The target was the bacterial transcriptional activator HlyU, represented by this sequence: MSFLKSLFGGRKPAEDRPPAETGRIEHNGFVIIARPYKVGGEYQTAGLITREIGGVLREHGFVRAERHGTLEAAGDYSLTKGRQIVDQLGERLFD

The starting binder was a 126-residue nanobody: EVQLVESGGGLVQPGGSLRLSCAASGRTSTIRDMAWYRQAPGKGRELVAGIDSGGSTIYADSVKGRFTISRDNAKNTLYLQMNSLRPEDTAVYYCVAIVLRIGPGDYYSFNRRTYWGQGTLVTVSS

Computed backbone of the complex, before any changes:
């Protein structure tokens, strides 16, 4: 899986970008970002958890099975799931 | 861990050429994509060129036809051949390596780490 085109971040119109961030929180030193995306008539639970450790930005992307009828509901649930991942794994989530 | 060390920067006249190198060390077998970014005075960092493990490349519009990115996987070295240099190419050039692997958990996840070199200065001036 190649992320090469993602290196241009911010150069293209929003339609060419990854799913838009719907919310962002900080939890126990981690940044949790909701990035749900549309699948059919619903929105998939998805997000990103980041932390800078030793001068290196580390990122954990996740997708969960739950789907929601609105973007707002999917976003809120994505933040809740991101918080749960941080609580369960702590720094090991980057392993 | 991955360490990146750039070299090859310097002062060059407009129309000249430079070749930048970036030596990667450490757990280099985990590197998936590599890239060159640059930061001109008073501006943010911008992508110059990128290359994946299979050799596919991308270039910023401003450098297409003048710059060539290449990668020697056996030597763990990234190159940027810069030809027909212009004053606008003046910047600190950074080597970047992207490590990606499947993350822990019981549903789709990934981990990404982005490593940056410390940069090498290129000055294009009369």
């Amino acid at each position: 899986m190649s992320f090469l085109k993602s290196l241009f971040g911010g150069r293209k119109p929003a339609e060419d970008r990854p799913p838009a961030e719907t919310g962002r929180i900080e939890h126990n030193g981690f940044v949790i970002i909701a990035r749900p995306y549309k699948v059919g008539g619903e929105y998939q639970t998805a997000g990103l958890i980041t932390r800078e450790i030793g001068g290196v930005l580390r990122e954990h992307g996740f997708v969960r099975a739950e789907r929601h009828g609105t973007l707002e509901a999917a976003g809120d649930y994505s933040l809740t799931k991101g918080r749960q991942i941080v609580d369960q794994l702590g720094e090991r989530l980057f392993d | 861990e991955v360490q990146l060390v750039e070299s090859g920067g310097g002062l060059v006249q407009p129309g000249g050429s430079l070749r930048l190198s970036c030596a990667a060390s450490g757990r280099t077998s985990t590197i998936r994509d590599m890239a060159w970014y640059r930061q001109a005075p008073g501006k943010g960092r911008e992508l110059v060129a990128g290359i994946d493990s299979g050799g596919s490349t991308i270039y910023a519009d401003s450098v297409k036809g003048r710059f060539t990115i290449s990668r020697d996987n056996a030597k763990n070295t990234l190159y940027l051949q810069m030809n027909s240099l212009r004053p606008e190419d003046t910047a600190v050039y950074y080597c970047v390596a992207i490590v990606l692997r499947i993350g822990p958990g019981d549903y789709y996840s990934f981990n990404r780490r982005t490593y940056w070199g410390q940069g090498t200065l290129v000055t294009v001036s009369s």

The site comprised the target's hydrophobic N-terminal helix (Phe3 to Phe8), a strand from Val56 to Val63, and its C-terminal residues Leu93 to Asp95. The nanobody's CDR1, CDR2 and framework met the helix, while CDR3 ran along the strand. Residues are numbered sequentially along each chain, without an antibody scheme. All structures were modeled, so every effect on binding is a prediction rather than a measurement. Each mutant was compared with its parent, the best design up to that point.

Changing Asp52 to Thr in CDR2 left the ranking about the same. The aspartate had only grazed target Ser2 and Leu4, and the threonine grazed Leu4 alone. Binder Leu47 and Ile58 lost contact with target Leu7 at no evident cost, and the parent was retained.

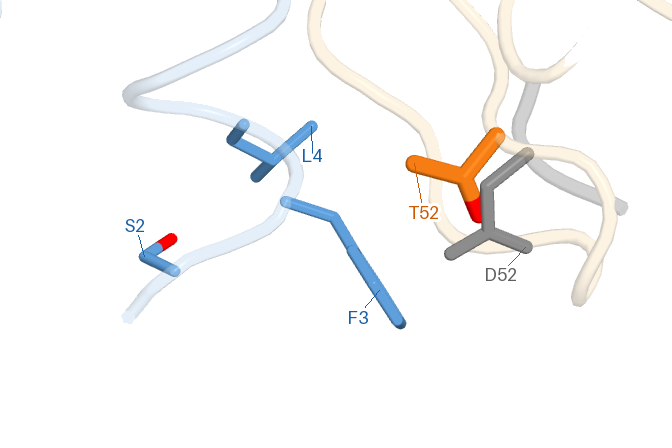
Asp52 to Thr beside target Ser2, Phe3 and Leu4, with the old side chain in gray, the new one in orange and target residues in blue. The close-ups each come from a single predicted structure, whose polar contacts are dashed; the text counts only contacts that most of the models share.

The CDR3 mutant combining Arg101 to Tyr with Arg112 to Leu ranked worse. Arg101 had made no consistent contact, whereas Arg112 had held target Glu59 through a backbone hydrogen bond and a salt bridge. Leucine cannot pair with that charge, a plausible cause, although the mutant could not be placed reliably.

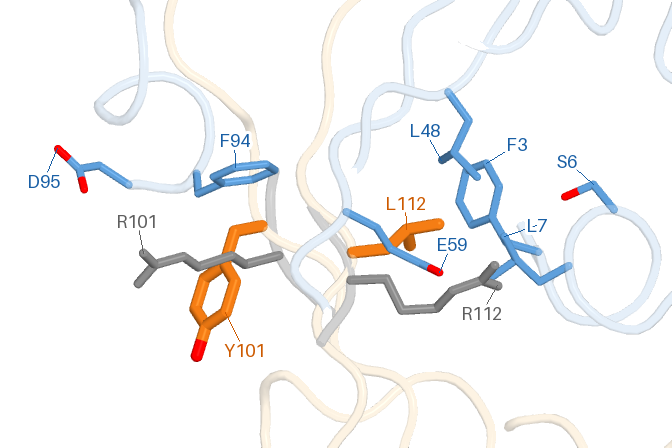
Arg112 to Leu and Arg101 to Tyr, with target Phe3, Glu59, Phe94 and Asp95.

For Asn111 to Tyr with Arg113 to Asp, also in CDR3, the predicted effect was negative. The small amide of Asn111 had hydrogen-bonded to target His60 and the backbone of Leu93 to Asp95, a network that a bulky ring would probably disrupt. Aspartate might have complemented nearby target Arg58, but no dependable structure emerged to show this.

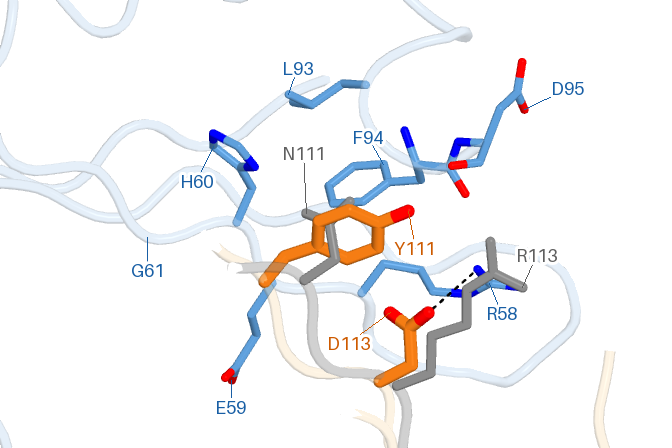
Asn111 to Tyr and Arg113 to Asp near target Arg58, His60 and Phe94.

A mutant carrying Arg32 to Lys in CDR1 and Phe110 to Tyr in CDR3 scored about level with the parent and was not kept. Lysine gave up the arginine's contacts with target Met1. Tyrosine behaved like phenylalanine, lying against target Gly61 and preserving the backbone hydrogen bond to it.

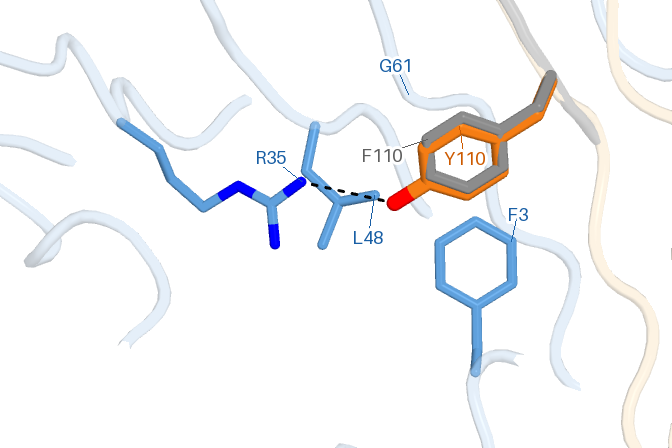
Phe110 to Tyr among target Phe3, Arg35, Leu48 and Gly61.

Tyr107 to Thr and Arg113 to Lys together produced a poorer predicted binder. The CDR3 tyrosine had covered target Val63, Arg64 and Ala65, a span probably too wide for threonine, while lysine kept the positive charge that had faced target Arg58. The mutant's placement was uncertain, and neither change could be blamed alone.

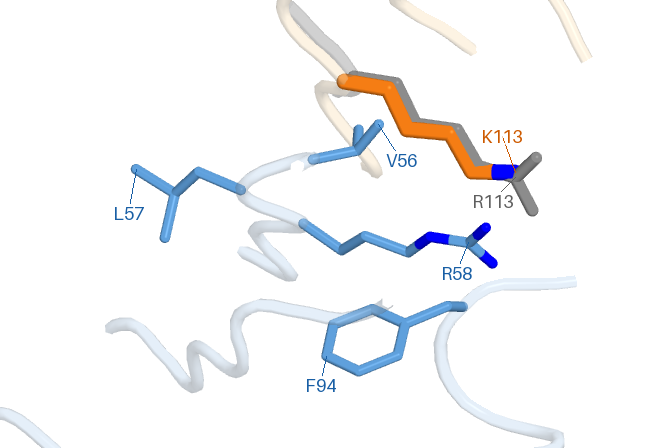
Arg113 to Lys with target Val56, Leu57, Arg58 and Phe94.

With Val99 to Thr and Phe110 to Tyr, both in CDR3, the design ranked better and became the parent. Tyr110 retained its hold on target Gly61, touched Phe3 and hydrogen-bonded to Arg35, an interaction suited to its added hydroxyl. Binder Arg112 also gained contact with target Phe3, while position 99 had no stable target partner in either form. The contacts pointed to the tyrosine, but it had brought no gain alongside Lys32, so a contribution from Thr99 remained possible.

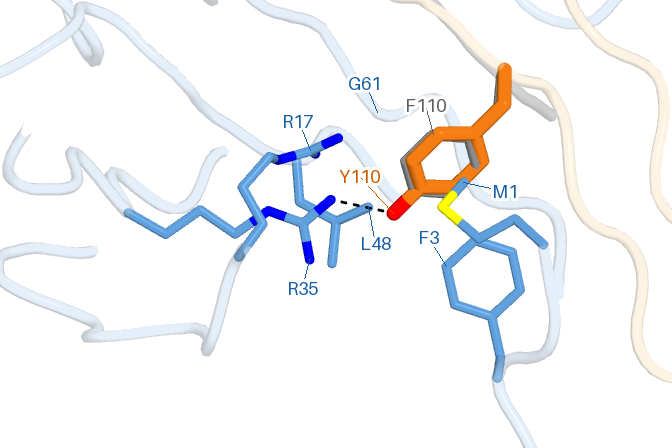
Phe110 to Tyr with target Phe3, Arg17, Arg35 and Gly61.

On this parent, Asp52 to Thr again had an essentially neutral predicted effect and was not adopted. The binder shifted, moving residue 52 from target Leu4 to Phe8 and bringing binder Leu47 and Ile58 against target Phe3. Gains and losses along the helix appeared to cancel.

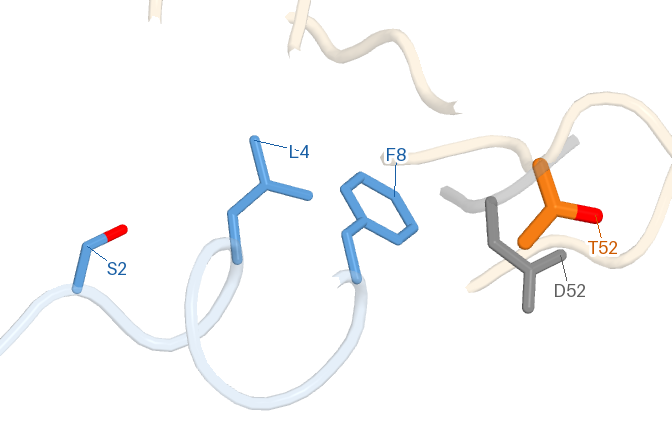
Asp52 to Thr beside target Ser2, Leu4 and Phe8.

The pairing of Leu100 to Ile with Tyr110 to Thr scored below the parent. Both CDR3 positions lost contact with target Phe3. Threonine kept the backbone bond to target Gly61 but neither the packing there nor the bond to Arg35, and binder Arg112 lost its salt bridge to target Glu59. Backbone pairing alone thus seemed unable to replace the surrounding side-chain contacts.

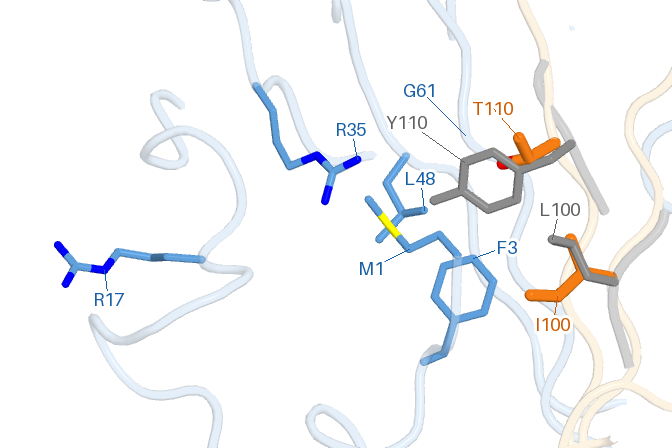
Tyr110 to Thr and Leu100 to Ile, with target Phe3, Arg35 and Gly61.

Tyr110 to Gln with Tyr115 to Trp ranked far worse. Glutamine removed the ring that had rested on target Gly61, and tryptophan enlarged the CDR3 residue that had met target Val56. Packing may have suffered at both ends of the strand, but the modeled complex was too uncertain to tell.

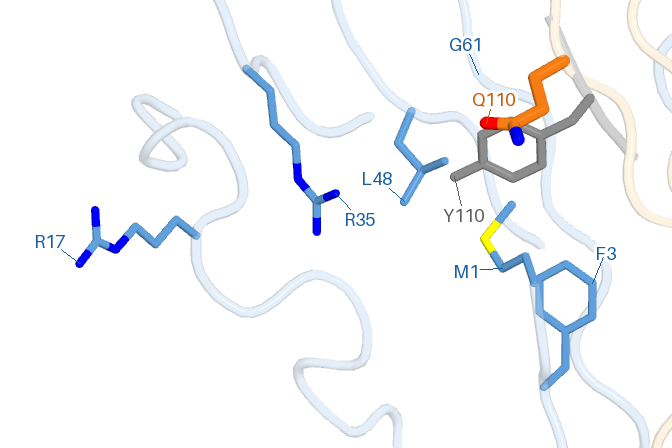
Tyr110 to Gln near target Phe3, Arg35, Leu48 and Gly61.

When Asp52 to Phe accompanied Tyr110 to Met, the predicted effect was strongly negative. A large ring replaced the small acid beside target Leu4, and methionine offered neither a flat face for target Gly61 nor a hydroxyl for Arg35. Either could have mattered, and no reliable binding mode was found.

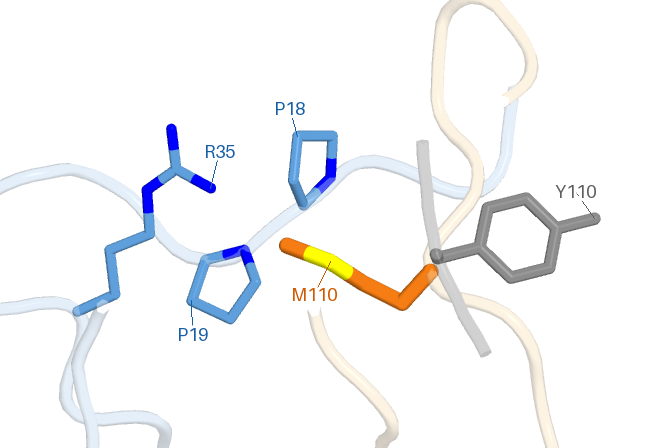
Tyr110 to Met, with the parent overlaid on the mutant's pose near target Pro18, Pro19 and Arg35.

Leu100 to Val plus Arg112 to Ile gave a much poorer predicted binder. In the parent, both residues touched target Phe3, and Arg112 also hydrogen-bonded to target Ser6 and paired with Glu59. The mutant had no well-defined position, but the result echoed the earlier leucine at 112, suggesting that a hydrophobic side chain could not stand in for arginine.

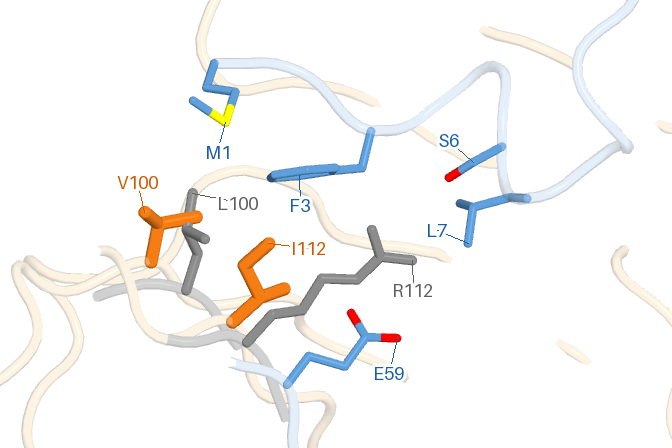
Arg112 to Ile and Leu100 to Val, with target Phe3, Ser6, Leu7 and Glu59.

The double change of Ser109 to Pro and Asn111 to Pro scored far below the parent. Ser109 had lain against target Phe62, and Asn111 had linked target His60 to the C terminus. Proline lacks both the asparagine's side-chain amide and a backbone NH, and it fits strands poorly. Distortion of CDR3 was a reasonable inference, though no trustworthy structure confirmed it.

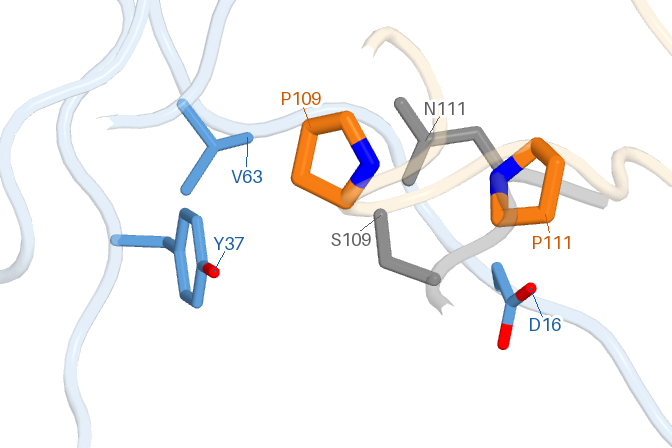
Asn111 to Pro and Ser109 to Pro, with the parent overlaid on the mutant's pose near target Asp16, Tyr37 and Val63.

The single change of Arg113 to His ranked far better and was carried forward. Arginine had placed a positive charge close to target Arg58. Histidine, shorter and mostly neutral, hydrogen-bonded to that residue instead, kept the bond to the backbone of target Phe94 and added packing against it. Replacing repulsion with a compatible polar ring probably explained the gain, which came even though binder Tyr110 lost contact with target Phe3.

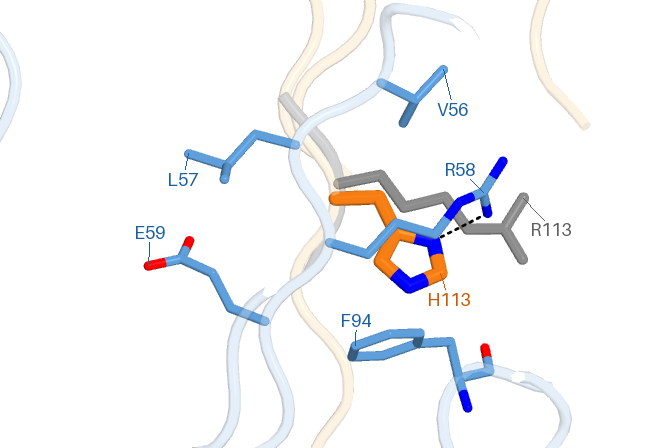
Arg113 to His among target Val56, Arg58, Glu59 and Phe94.

Combining Tyr110 to Trp with Arg112 to Lys had a large negative predicted effect. The binder moved, and tryptophan settled against target Pro18 and Pro19 instead of Gly61. Lysine touched target Phe3 but lost Glu59 and Ser6. Both positions had therefore given up their backbone bonds to the strand, despite conserving aromatic character and charge.

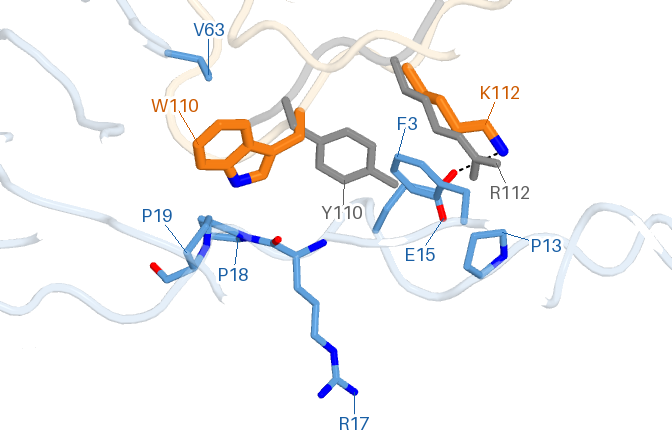
Tyr110 to Trp and Arg112 to Lys, with the parent overlaid on the mutant's pose near target Phe3, Pro18 and Pro19.

A mutant with Ser56 to Arg in CDR2 and Tyr108 to Pro in CDR3 scored above the parent and replaced it. The serine had only brushed target Leu4, and the arginine sat near the like charge of target Lys5. Proline lost the backbone bond to target Val63, and binder Arg101 lost a bond to target Asp95. These contacts did not explain the improvement.

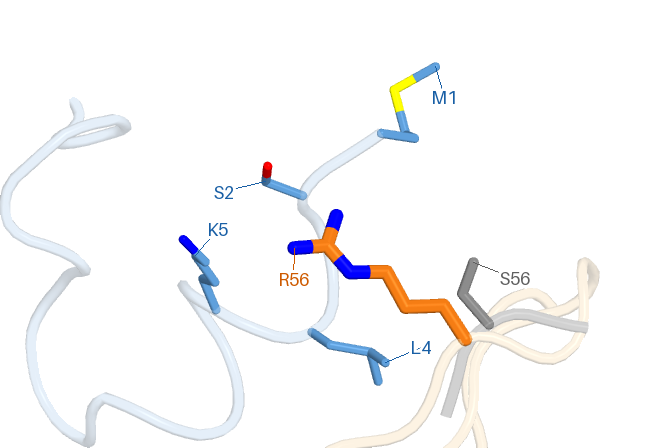
Ser56 to Arg beside target Met1, Ser2, Leu4 and Lys5.

Tyr107 to Arg together with Thr114 to Ser ranked far worse. Arg107 still touched target Val63 but no longer covered Arg64 and Ala65, and it brought a positive charge close to target Arg67. Ser114, further along CDR3, preserved the backbone bond to target Leu57, making position 107 the likelier source of the loss.

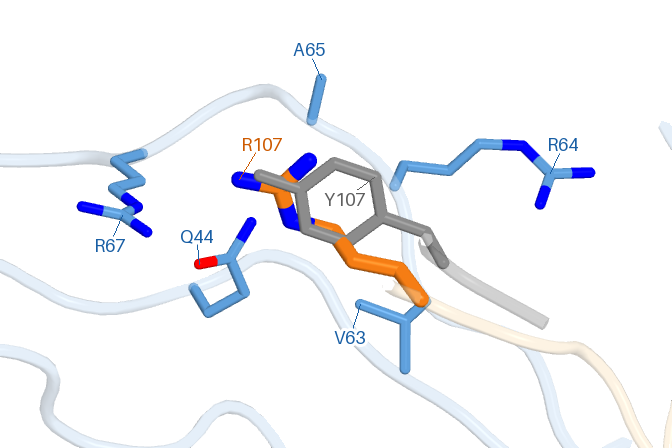
Tyr107 to Arg with target Val63, Arg64, Ala65 and Arg67.

Changing Ile58 to Phe and Ser109 to Leu yielded a far poorer predicted binder. Ile58, in CDR2, had fitted against target Leu4 and Phe8, while Ser109 had skimmed target His60 to Phe62. Both replacements were larger and may have crowded the interface, although the mutant could not be positioned with confidence.

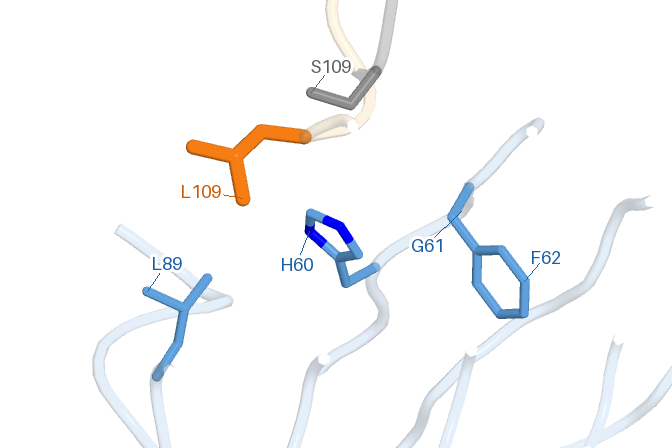
Ser109 to Leu near target His60, Gly61, Phe62 and Leu89.

The best design overall carried Ser56 to Arg, Val99 to Thr, Tyr108 to Pro, Phe110 to Tyr and Arg113 to His. It ranked far better than the starting nanobody, and its interface was modeled with confidence.

Its sequence was: EVQLVESGGGLVQPGGSLRLSCAASGRTSTIRDMAWYRQAPGKGRELVAGIDSGGRTIYADSVKGRFTISRDNAKNTLYLQMNSLRPEDTAVYYCVAITLRIGPGDYPSYNRHTYWGQGTLVTVSS

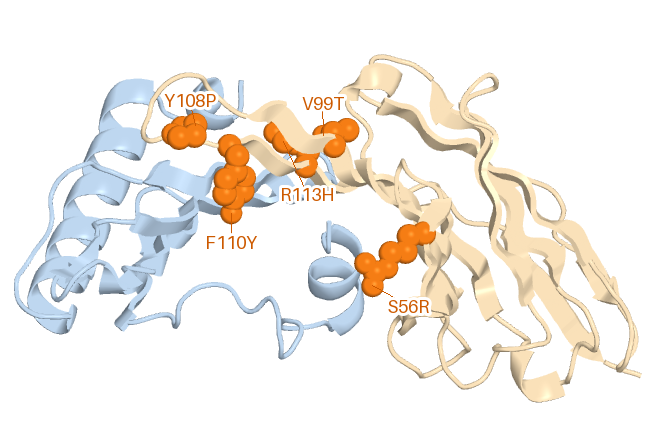
The whole final complex, with the target in pale blue, the binder in pale orange and side chains that differ from the start as orange spheres.

Taken together, the predictions favored a CDR3 whose backbone paired with target Gly61, Glu59 and Leu57 through binder positions 110, 112 and 114. The preferred side chains were tyrosine at 107 to cover target Val63 to Ala65, tyrosine or phenylalanine at 110 over Gly61, asparagine at 111 for His60 and the C terminus, and arginine at 112 for Glu59. The clearest preference, isolated by a single change, was for histidine over arginine at 113, beside target Arg58 and Phe94. Binder Tyr115 covered target Val56, and the aliphatic binder residues Leu47, Ile58, Ile98 and Leu100 held the hydrophobic face of the helix, while position 52 accepted aspartate or threonine.

The predictions disfavored positive charge facing target Arg58 or Arg67, although it was tolerated near Lys5. They also disfavored replacing binder Leu100, Asn111 or Arg112, placing tryptophan or a nonaromatic residue at 110, and adding bulk at 58, 109 or 115. Proline was accommodated at 108 but not at 109 and 111 together. Most of these preferences rested on paired changes, so they applied more securely to the combinations than to any one residue.